# Tuning an antibody Fv against a thiamine-binding protein domain

The target is a thiamine-binding protein domain-containing protein, or possibly one domain of it: MEASVAIQVLPQFVESTEEVVRIVDEAIAYIQSEFPDAYVGPFETTIQGEYDHCMKVVAEVNRIVVAAGAPEVATYVKIFFAPEKGVLTTEEKITKYHLDEK

The starting Fv is: VH: QVQLVQSGAEVKKPGSSVKVSCKASGGGSPVYSFSWVRQAPGQGLEWMGWILALVGKTNYAQKFQGRVIITADESSNTAYMELNSLKSEDTAVYYCAKIMAVGVYDPGGRAAFALGIWGQGTMVTVSS VL: DIVLTQTPLSLPVSLGDQASISCRSSQSLLDSNGNSYLHWYLQKPGQSPKLLIYKASDRFSGVPDRFSGSGSGTDFTLKISRVEAEDLGVYFCSQTDYNFRTTFGAGTKLELK

Predicted complex (target, then binder):
């Protein structure tokens, strides 16, 4: 896997918290349909895979958030790109970090 | 309050096709994610497929691959399920359902999705 | 394929009884964070199914607290503390994976003795 990407969509000018949650859930449904191993954290959703596929998903989620009813979206993206050595999976990052806490 | 209202009962001959509609209404916002489930008389529930209408993405159960087509019309907020090459064993009640995120706050994992709102069902009878 | 096996297939009860329904998955439904992606539905006679319990133990909106779910991984239980007439019908356990592919158990019919 050549990339690990974290995506946080922040719908803007949405009238209620209930609507924000609904719109974000549409984005998460799409991300998970493209990357079944997507990890939904408290602030962001992390995917791992081929770089171009990850970036297509990043681009599409902005369109989804607006199409779902947000007038505007701010999207924060973190990218780790390692075309030769590869990236750690989300599972490997989490497991490695917690091994000393037993 | 979202409601899913399905088209009326149909009687079909073997070898023909049926197209069932599912209109979402009554909510503050459109429904974009639909699943289709059927139930043969006296039998359990059988998942057929889903659509994510905002991106036009579909996924079908292997049993129905090649025979089922699920579509959506965004302007009317209506999903459709078309089943081709009907056989007598396709006699069933066909349900649409909304795919909903459940457990709104469950940080640290995969999102949980369930079928939270169901249509009333459409009886399709296939007889020679 | 994930197979969900429900027991019993038929559960005769008297009103006011406690009822217990089991669902066993052929594969673990547990993720790395302790969530089990098993759901319960009730189909009352002549009605469409309705969601009762999601993620093994969480009640959906409007579901009375006499319904409780428990279990993790492969073994799950739905309990009704005191059966009411409106609780009669067929109970299905279900799993929905990350691609929203859904499977159902065969159902447990809760019926009067």
């Amino acid at each position: 896997m050549e990339a690990s990407v974290a995506i946080q969509v922040l719908p803007q000018f949405v009238e209620s918290t209930e609507e924000v949650v609904r719109i974000v859930d549409e984005a998460i449904a799409y991300i998970q349909s493209e990357f079944p191993d997507a990890y939904v954290g408290p602030f962001e959703t992390t995917i791992q895979g081929e770089y171009d596929h990850c970036m297509k998903v990043v681009a599409e989620v902005n369109r989804i958030v607006v199409a779902a009813g947000a007038p505007e979206v701010a999207t924060y993206v973190k990218i780790f790109f390692a075309p030769e050595k590869g990236v750690l999976t989300t599972e490997e990052k989490i497991t490695k970090y917690h091994l000393d806490e037993k | 309050q979202v409601q899913l209202v399905q088209s009326g009962a149909e009687v079909k001959k073997p070898g023909s096709s049926v197209k069932v509609s599912c209109k979402a209404s009554g909510g503050g916002s459109p429904v974009y994610s639909f699943s289709w489930v059927r139930q043969a008389p006296g039998q359990g529930l059988e998942w057929m497929g889903w659509i994510l209408a905002l991106v036009g993405k579909t996924n079908y159960a292997q049993k129905f691959q090649g025979r089922v087509i699920i579509t959506a019309d965004e302007s009317s907020n209506t999903a459709y399920m078309e089943l081709n090459s009907l056989k007598s064993e396709d006699t069933a009640v066909y349900y649409c359902a909304k795919i909903m995120a459940v457990g709104v706050y469950d940080p640290g994992g995969r999102a949980a999705f369930a079928l939270g709102i169901w249509g009333q069902g459409t009886m399709v009878t296939v007889s020679s | 394929d994930i197979v969900l096996t429900q027991t019993p297939l038929s559960l005769p009860v008297s009103l006011g009884d406690q009822a217990s329904i089991s669902c066993r998955s052929s594969q673990s439904l547990l993720d790395s964070n302790g969530n089990s992606y098993l759901h319960w539905y009730l189909q009352k006679p002549g009605q469409s199914p309705k969601l009762l319990i999601y993620k093994a133990s969480d009640r959906f909106s409007g579901v009375p607290d006499r319904f409780s779910g428990s279990g993790s991984g492969t073994d799950f239980t739905l309990k009704i503390s005191r059966v009411e007439a409106e609780d009669l019908g067929v109970y299905f356990c279900s799993q929905t994976d990350y691609n929203f592919r859904t499977t159902f158990g065969a159902g447990t019919k809760l019926e009067l003795k």

The site spans two target helices and a neighboring loop and strand. One helix presents acidic D25, E26 and E34 alongside A29, Y30, Q32 and S33, while the other offers nonpolar I64, A67 and A68. The loop holds P36 and D37, and the strand holds V40.

Binder residues carry the prefix VH or VL and are numbered sequentially along each chain. Every structure and outcome here is a computational prediction, with nothing measured at the bench. Each trial mutates the parent, the best design so far.

## Trial 1

Problem: VH L54, in CDR-H2, rests against target E26, A67 and A68. What does VH L54V do?

Solution: It ranks lower, and the parent stays. The variant cannot be placed reliably on the target. Valine is also hydrophobic, but may be too short to reach the surface that leucine covers.

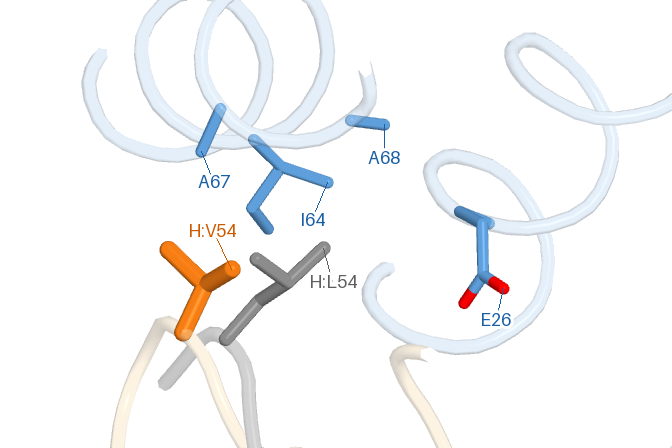
VH L54V beside target E26, I64, A67 and A68, with the old side chain gray, the new one orange and target residues blue. In every panel, a dashed line is a polar contact in that particular model; the text follows the consensus of the predictions, so the two can differ.

## Trial 2

Problem: VH K57, in CDR-H2, hydrogen-bonds to target S33 and forms a salt bridge with E34. VH G108, in CDR-H3, skims target Y39, V40 and G41. What if VH K57V and G108Y accompany VH L54V?

Solution: The combination is expected to reduce affinity sharply and is dropped. No dependable pose emerges. Valine cannot keep lysine's salt bridge, and tyrosine may crowd the strand, but the share of each mutation is unknown.

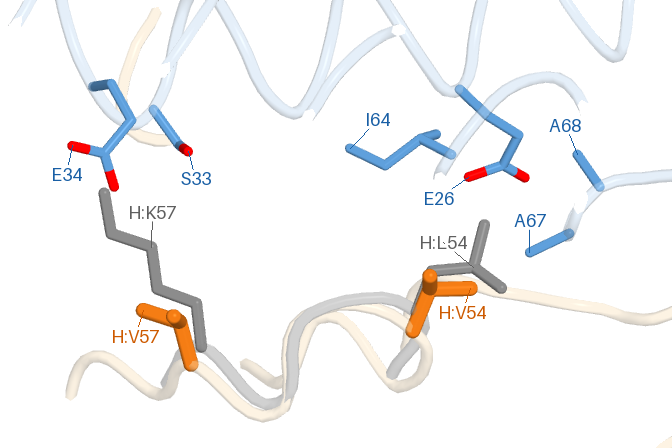
VH L54V and K57V with target E26, S33, E34, I64, A67 and A68.

## Trial 3

Problem: VL Y98, in CDR-L3, lies against target P36, and its backbone hydrogen-bonds to Q32. How does VL Y98Q fare?

Solution: It ranks far lower, so tyrosine stays. The binding mode becomes uncertain. Glutamine has the same backbone, which suggests that the loss comes from removing the aromatic ring, a natural partner for proline.

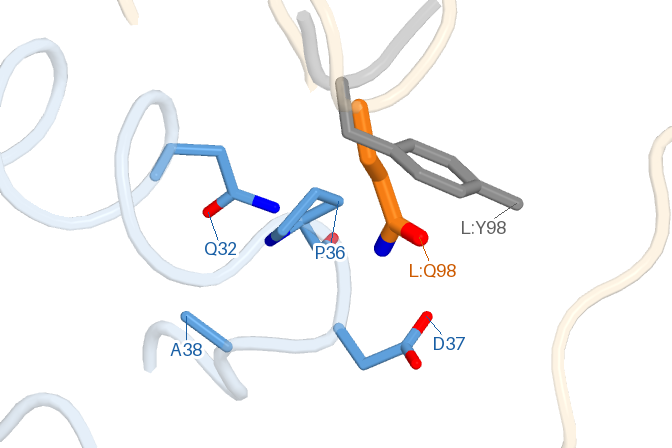
VL Y98Q with target Q32, P36, D37 and A38.

## Trial 4

Problem: VH S33, in CDR-H1, grazes target E26. In CDR-H3, the VH A111 backbone bonds to target Q32, and VH F113 covers target A29. What follows from VH S33H, A111N and F113K together?

Solution: A large drop in predicted affinity rules out the set, and its contacts cannot be assigned. Charged or polar groups may sit poorly near the methyl of target A29, though no mutation is tested alone.

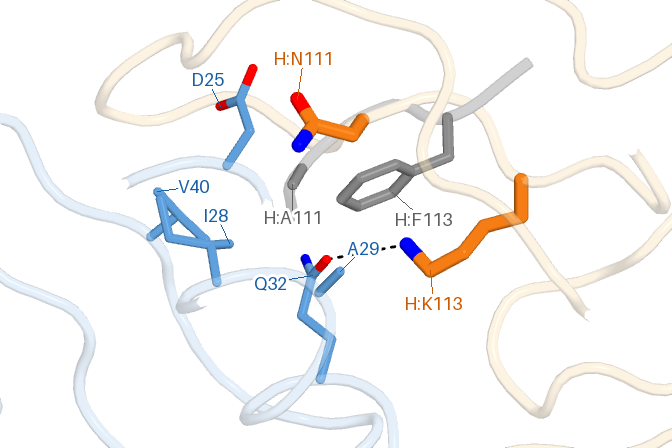
VH F113K and A111N with target D25, I28, A29, Q32 and V40.

## Trial 5

Problem: VH Y32, in CDR-H1, leans on target E26 and A68. What is the effect of VH Y32V?

Solution: The ranking is essentially unchanged, and the parent is kept. Valine still meets target E26, while VH P30 picks up A68 and a backbone hydrogen bond to R22. VH L54 shifts from target E26 to I64. These neighbors appear to compensate for the missing ring.

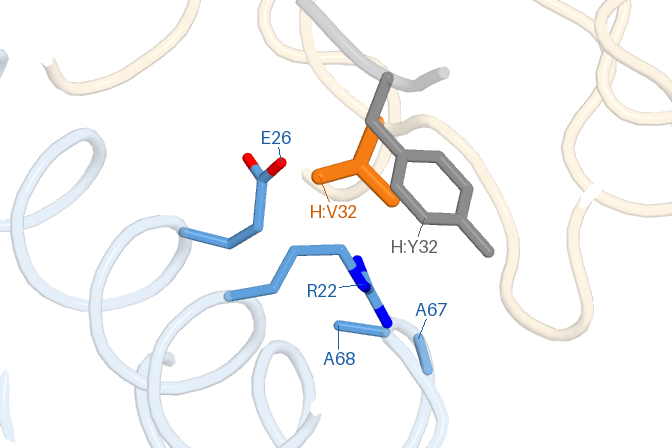
VH Y32V with target R22, E26, A67 and A68.

## Trial 6

Problem: VH V102, in CDR-H3, has no consistent target contact. What happens when VH V102T exchanges a methyl for a hydroxyl?

Solution: The variant ranks far lower and is set aside, with no trustworthy pose. Direct contacts do not explain this. An effect on loop shape in this particular parent is possible.

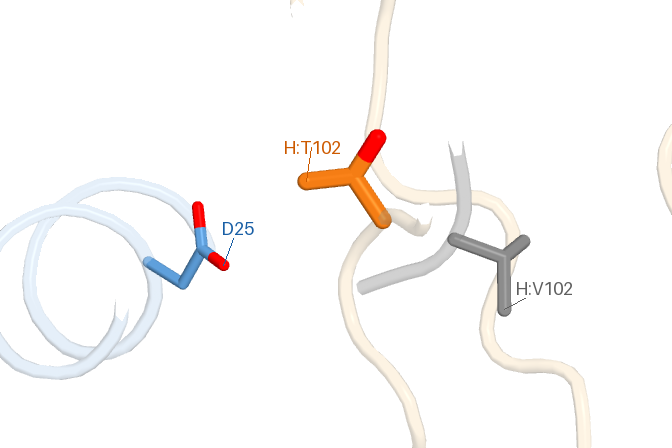
VH V102T with target D25.

## Trial 7

Problem: VH P30, in CDR-H1, brushes target R22, and VL N99, in CDR-L3, lightly contacts target Q32, S33 and P36. How do VH P30K and VL N99F fare together?

Solution: The pair is expected to enhance affinity and enters the parent. Contacts remain light, with lysine near target R22 and phenylalanine near S33 and P36. They offer no clear explanation, and neither mutation can be credited alone.

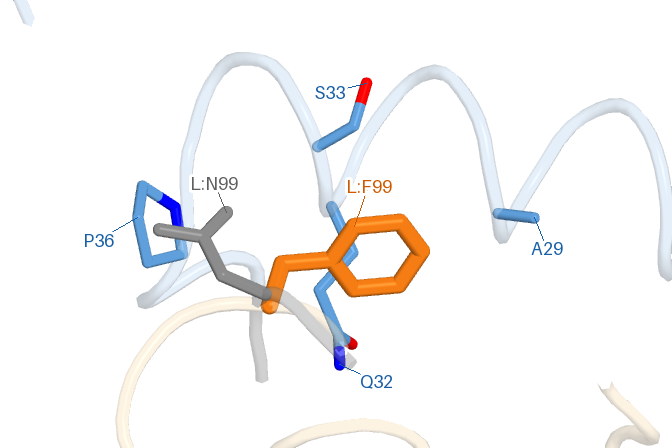
VL N99F with target A29, Q32, S33 and P36.

## Trial 8

Problem: VH L54 still meets target E26, A67 and A68, while VH L115, in CDR-H3, makes no lasting contact. What comes of VH L54V with L115F?

Solution: This pair ranks far lower, and both leucines stay. No reliable complex is predicted. Shortening VH L54 may again cost packing, and phenylalanine could separately disturb the base of CDR-H3.

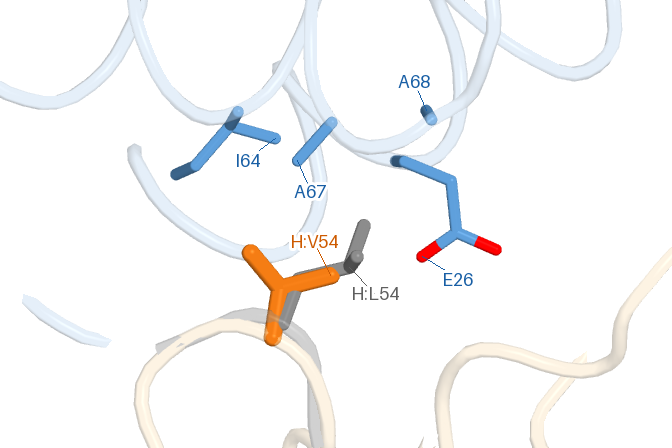
VH L54V with target E26, I64, A67 and A68.

## Trial 9

Problem: VH L52, in CDR-H2, only just reaches target A29, Y30 and S33. VH Y32 contacts target E26 and A68, and VH V102 has no stable partner. What do VH Y32V, L52F and V102T do in combination?

Solution: They rank higher, and all three are carried forward. Phenylalanine settles against target A29, Y30 and S33, valine meets E26, A67 and A68, and threonine grazes D25. CDR-H1 also changes partners: VH S29 trades its hydrogen bond to target E19 for one to the A68 backbone, and VH K30 pairs its backbone with that of target A67.

Fuller packing across both helices is a plausible cause, but VH L52F is never tested alone. In the starting design, VH Y32V is neutral and V102T very costly, so context appears to matter.

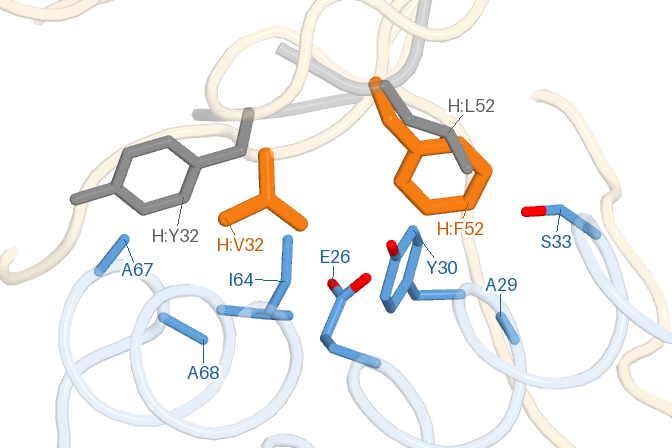
VH Y32V and L52F with target E26, A29, Y30, S33, I64, A67 and A68.

## Trial 10

Problem: VH S29 touches target A68 and bonds to its backbone. In CDR-H3, VH K98 skims target E26, and VH G108 shares a backbone hydrogen bond with target V40. What is the result of VH S29D, K98P and G108F?

Solution: Predicted affinity falls steeply, so the parent stands. The pose is unresolved, and any of the three could be responsible. Aspartate cannot donate serine's hydrogen bond, proline constrains the backbone, and phenylalanine may obstruct the approach to the strand.

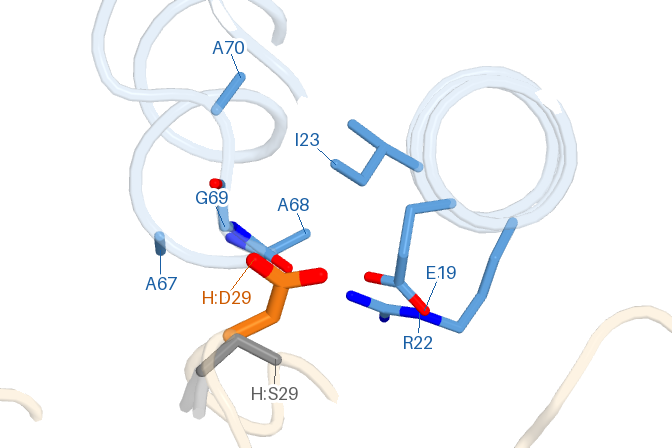
VH S29D with target E19, R22, A67, A68 and G69.

## Trial 11

Problem: VH V55, in CDR-H2, sits against target Y30 and E60. How does VH V55F compare?

Solution: It ranks far lower, and valine is retained. The ring adds contacts with target R63 and I64, but VH W50 loses its packing against target S33. The extra bulk may displace the rest of CDR-H2, so touching more residues need not mean a better fit.

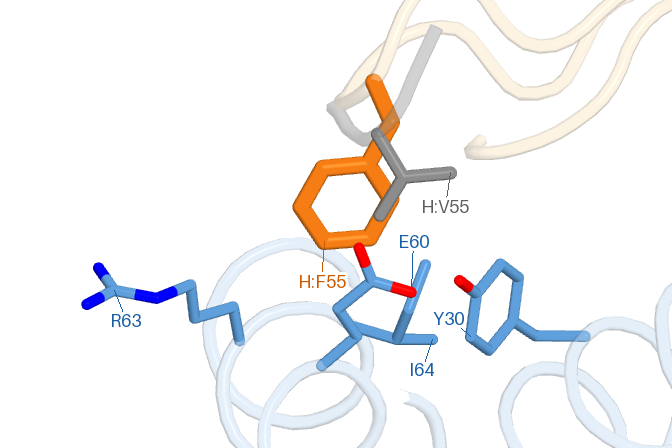
VH V55F with target Y30, E60, R63 and I64.

## Trial 12

Problem: VH D106, in CDR-H3, makes glancing contact with target V40. What does VH D106Q change?

Solution: It is expected to enhance affinity and joins the parent. Glutamine itself remains peripheral, but the backbones of VH V104 and Y105 now bond to target D25, and VH Y105 meets target V24. Removing a negative charge may let the loop settle closer to this acidic helix.

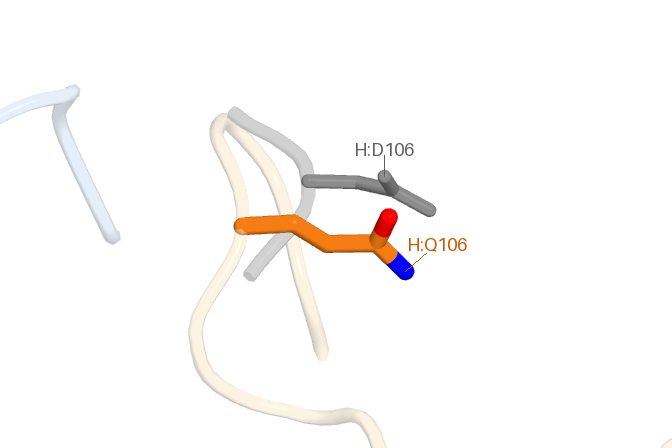
A close-up of VH D106Q.

## Trial 13

Problem: VL N33, in CDR-L1, has no persistent contact with the target. Where does VL N33D rank?

Solution: Lower than the parent, which is kept. Aspartate finds no partner either, while VH Y105 loses its packing against target I28 and VL F100 against target P36. The effect seems indirect, perhaps through repulsion from the acidic site.

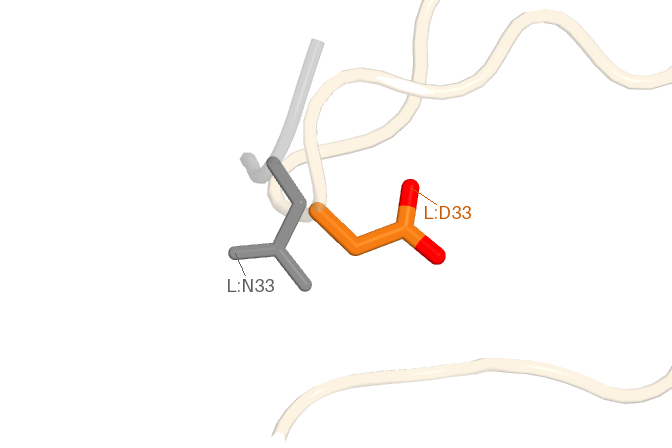
A close-up of VL N33D.

## Trial 14

Problem: VL F100, in CDR-L3, lies across target Q32, S33 and P36 in this parent. What happens with VL F100V?

Solution: The mutation is expected to reduce affinity greatly and is discarded. Valine only brushes target Q32 and S33, and neighboring VL F99 loses its hold on target P36. A broad ring probably covers this junction of helix and loop as valine cannot.

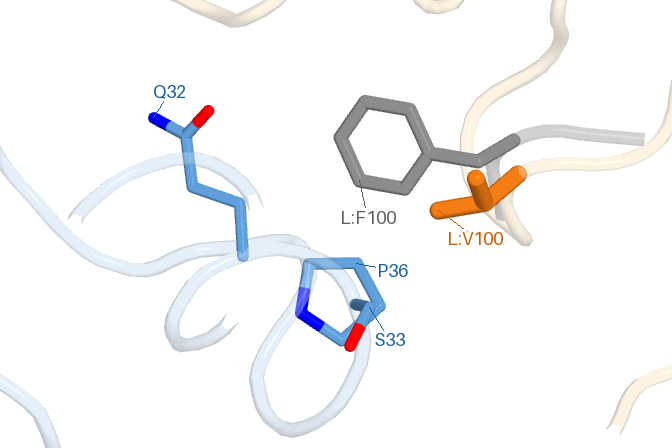
VL F100V with target Q32, S33 and P36.

## Trial 15

Problem: VH A101, in CDR-H3, nestles against target D25 and E26. What does VH A101N bring?

Solution: Predicted affinity is about the same, so alanine stays. Asparagine contacts target A29 instead, and VH Y105 gains a hydrogen bond to the target P42 backbone, but VH K98 loses a salt bridge with target E26. Gains and losses may roughly cancel.

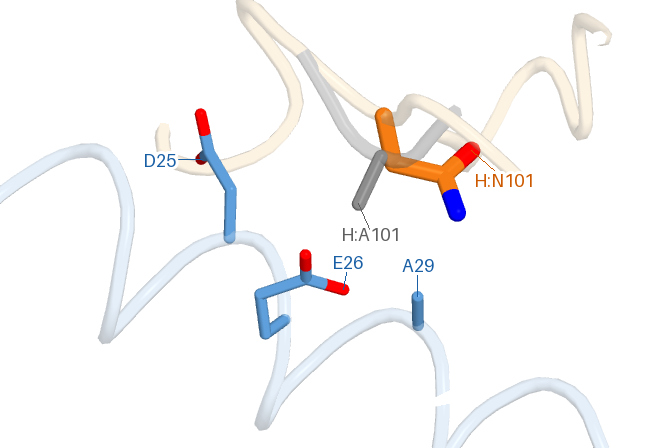
VH A101N with target D25, E26 and A29.

## Trial 16

Problem: VH M100, in CDR-H3, makes no sustained target contact. What is the effect of VH M100D?

Solution: The variant ranks higher and becomes the parent. Aspartate makes no sustained contact either, so the interface does not explain the gain. It may influence the loop's conformation.

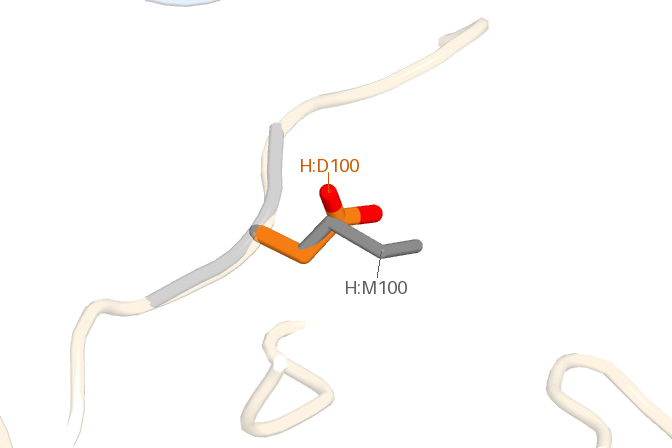
A close-up of VH M100D.

## The resulting design

The best design ranks far higher than the start and has a confidently predicted interface. It carries VH P30K, Y32V, L52F, M100D, V102T and D106Q, plus VL N99F.

Its sequence is: VH: QVQLVQSGAEVKKPGSSVKVSCKASGGGSKVVSFSWVRQAPGQGLEWMGWIFALVGKTNYAQKFQGRVIITADESSNTAYMELNSLKSEDTAVYYCAKIDATGVYQPGGRAAFALGIWGQGTMVTVSS VL: DIVLTQTPLSLPVSLGDQASISCRSSQSLLDSNGNSYLHWYLQKPGQSPKLLIYKASDRFSGVPDRFSGSGSGTDFTLKISRVEAEDLGVYFCSQTDYFFRTTFGAGTKLELK

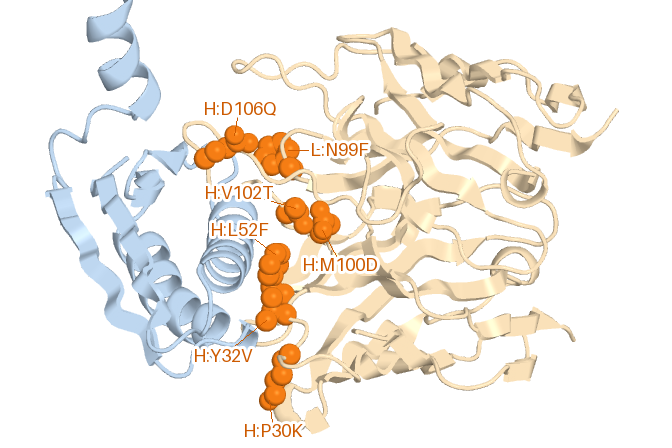
The final complex, with the target pale blue, the binder pale orange and side chains that differ from the start as orange spheres.

## What this target wants

Across the helices, the predictions favor hydrophobic side chains of well-matched size. VH L54 does better than valine beside target A67, while VH V55 does better than phenylalanine beside target Y30. The best design also places aromatic VH F52 over target A29, Y30 and S33 and compact VH V32 against both helices, although these arrive as a set with VH T102.

Around target P36, the predictions favor aromatic rings at VL Y98 and F100. Elsewhere in the modelled interface, VH K57 and K98 pair with target E34 and E26, respectively. The CDR-H3 backbone bonds to target D25, Q32 and V40, which argues for keeping VH G108 and A111 small, although both are only mutated in combinations.

Charge preferences depend on position: neutral amides rank above aspartate at VH 106 and VL 33, yet aspartate ranks above methionine at VH 100. The clearest changes to avoid, by these predictions, are removing the rings of VL Y98 or F100, shortening VH L54 and putting a bulky ring at VH 55.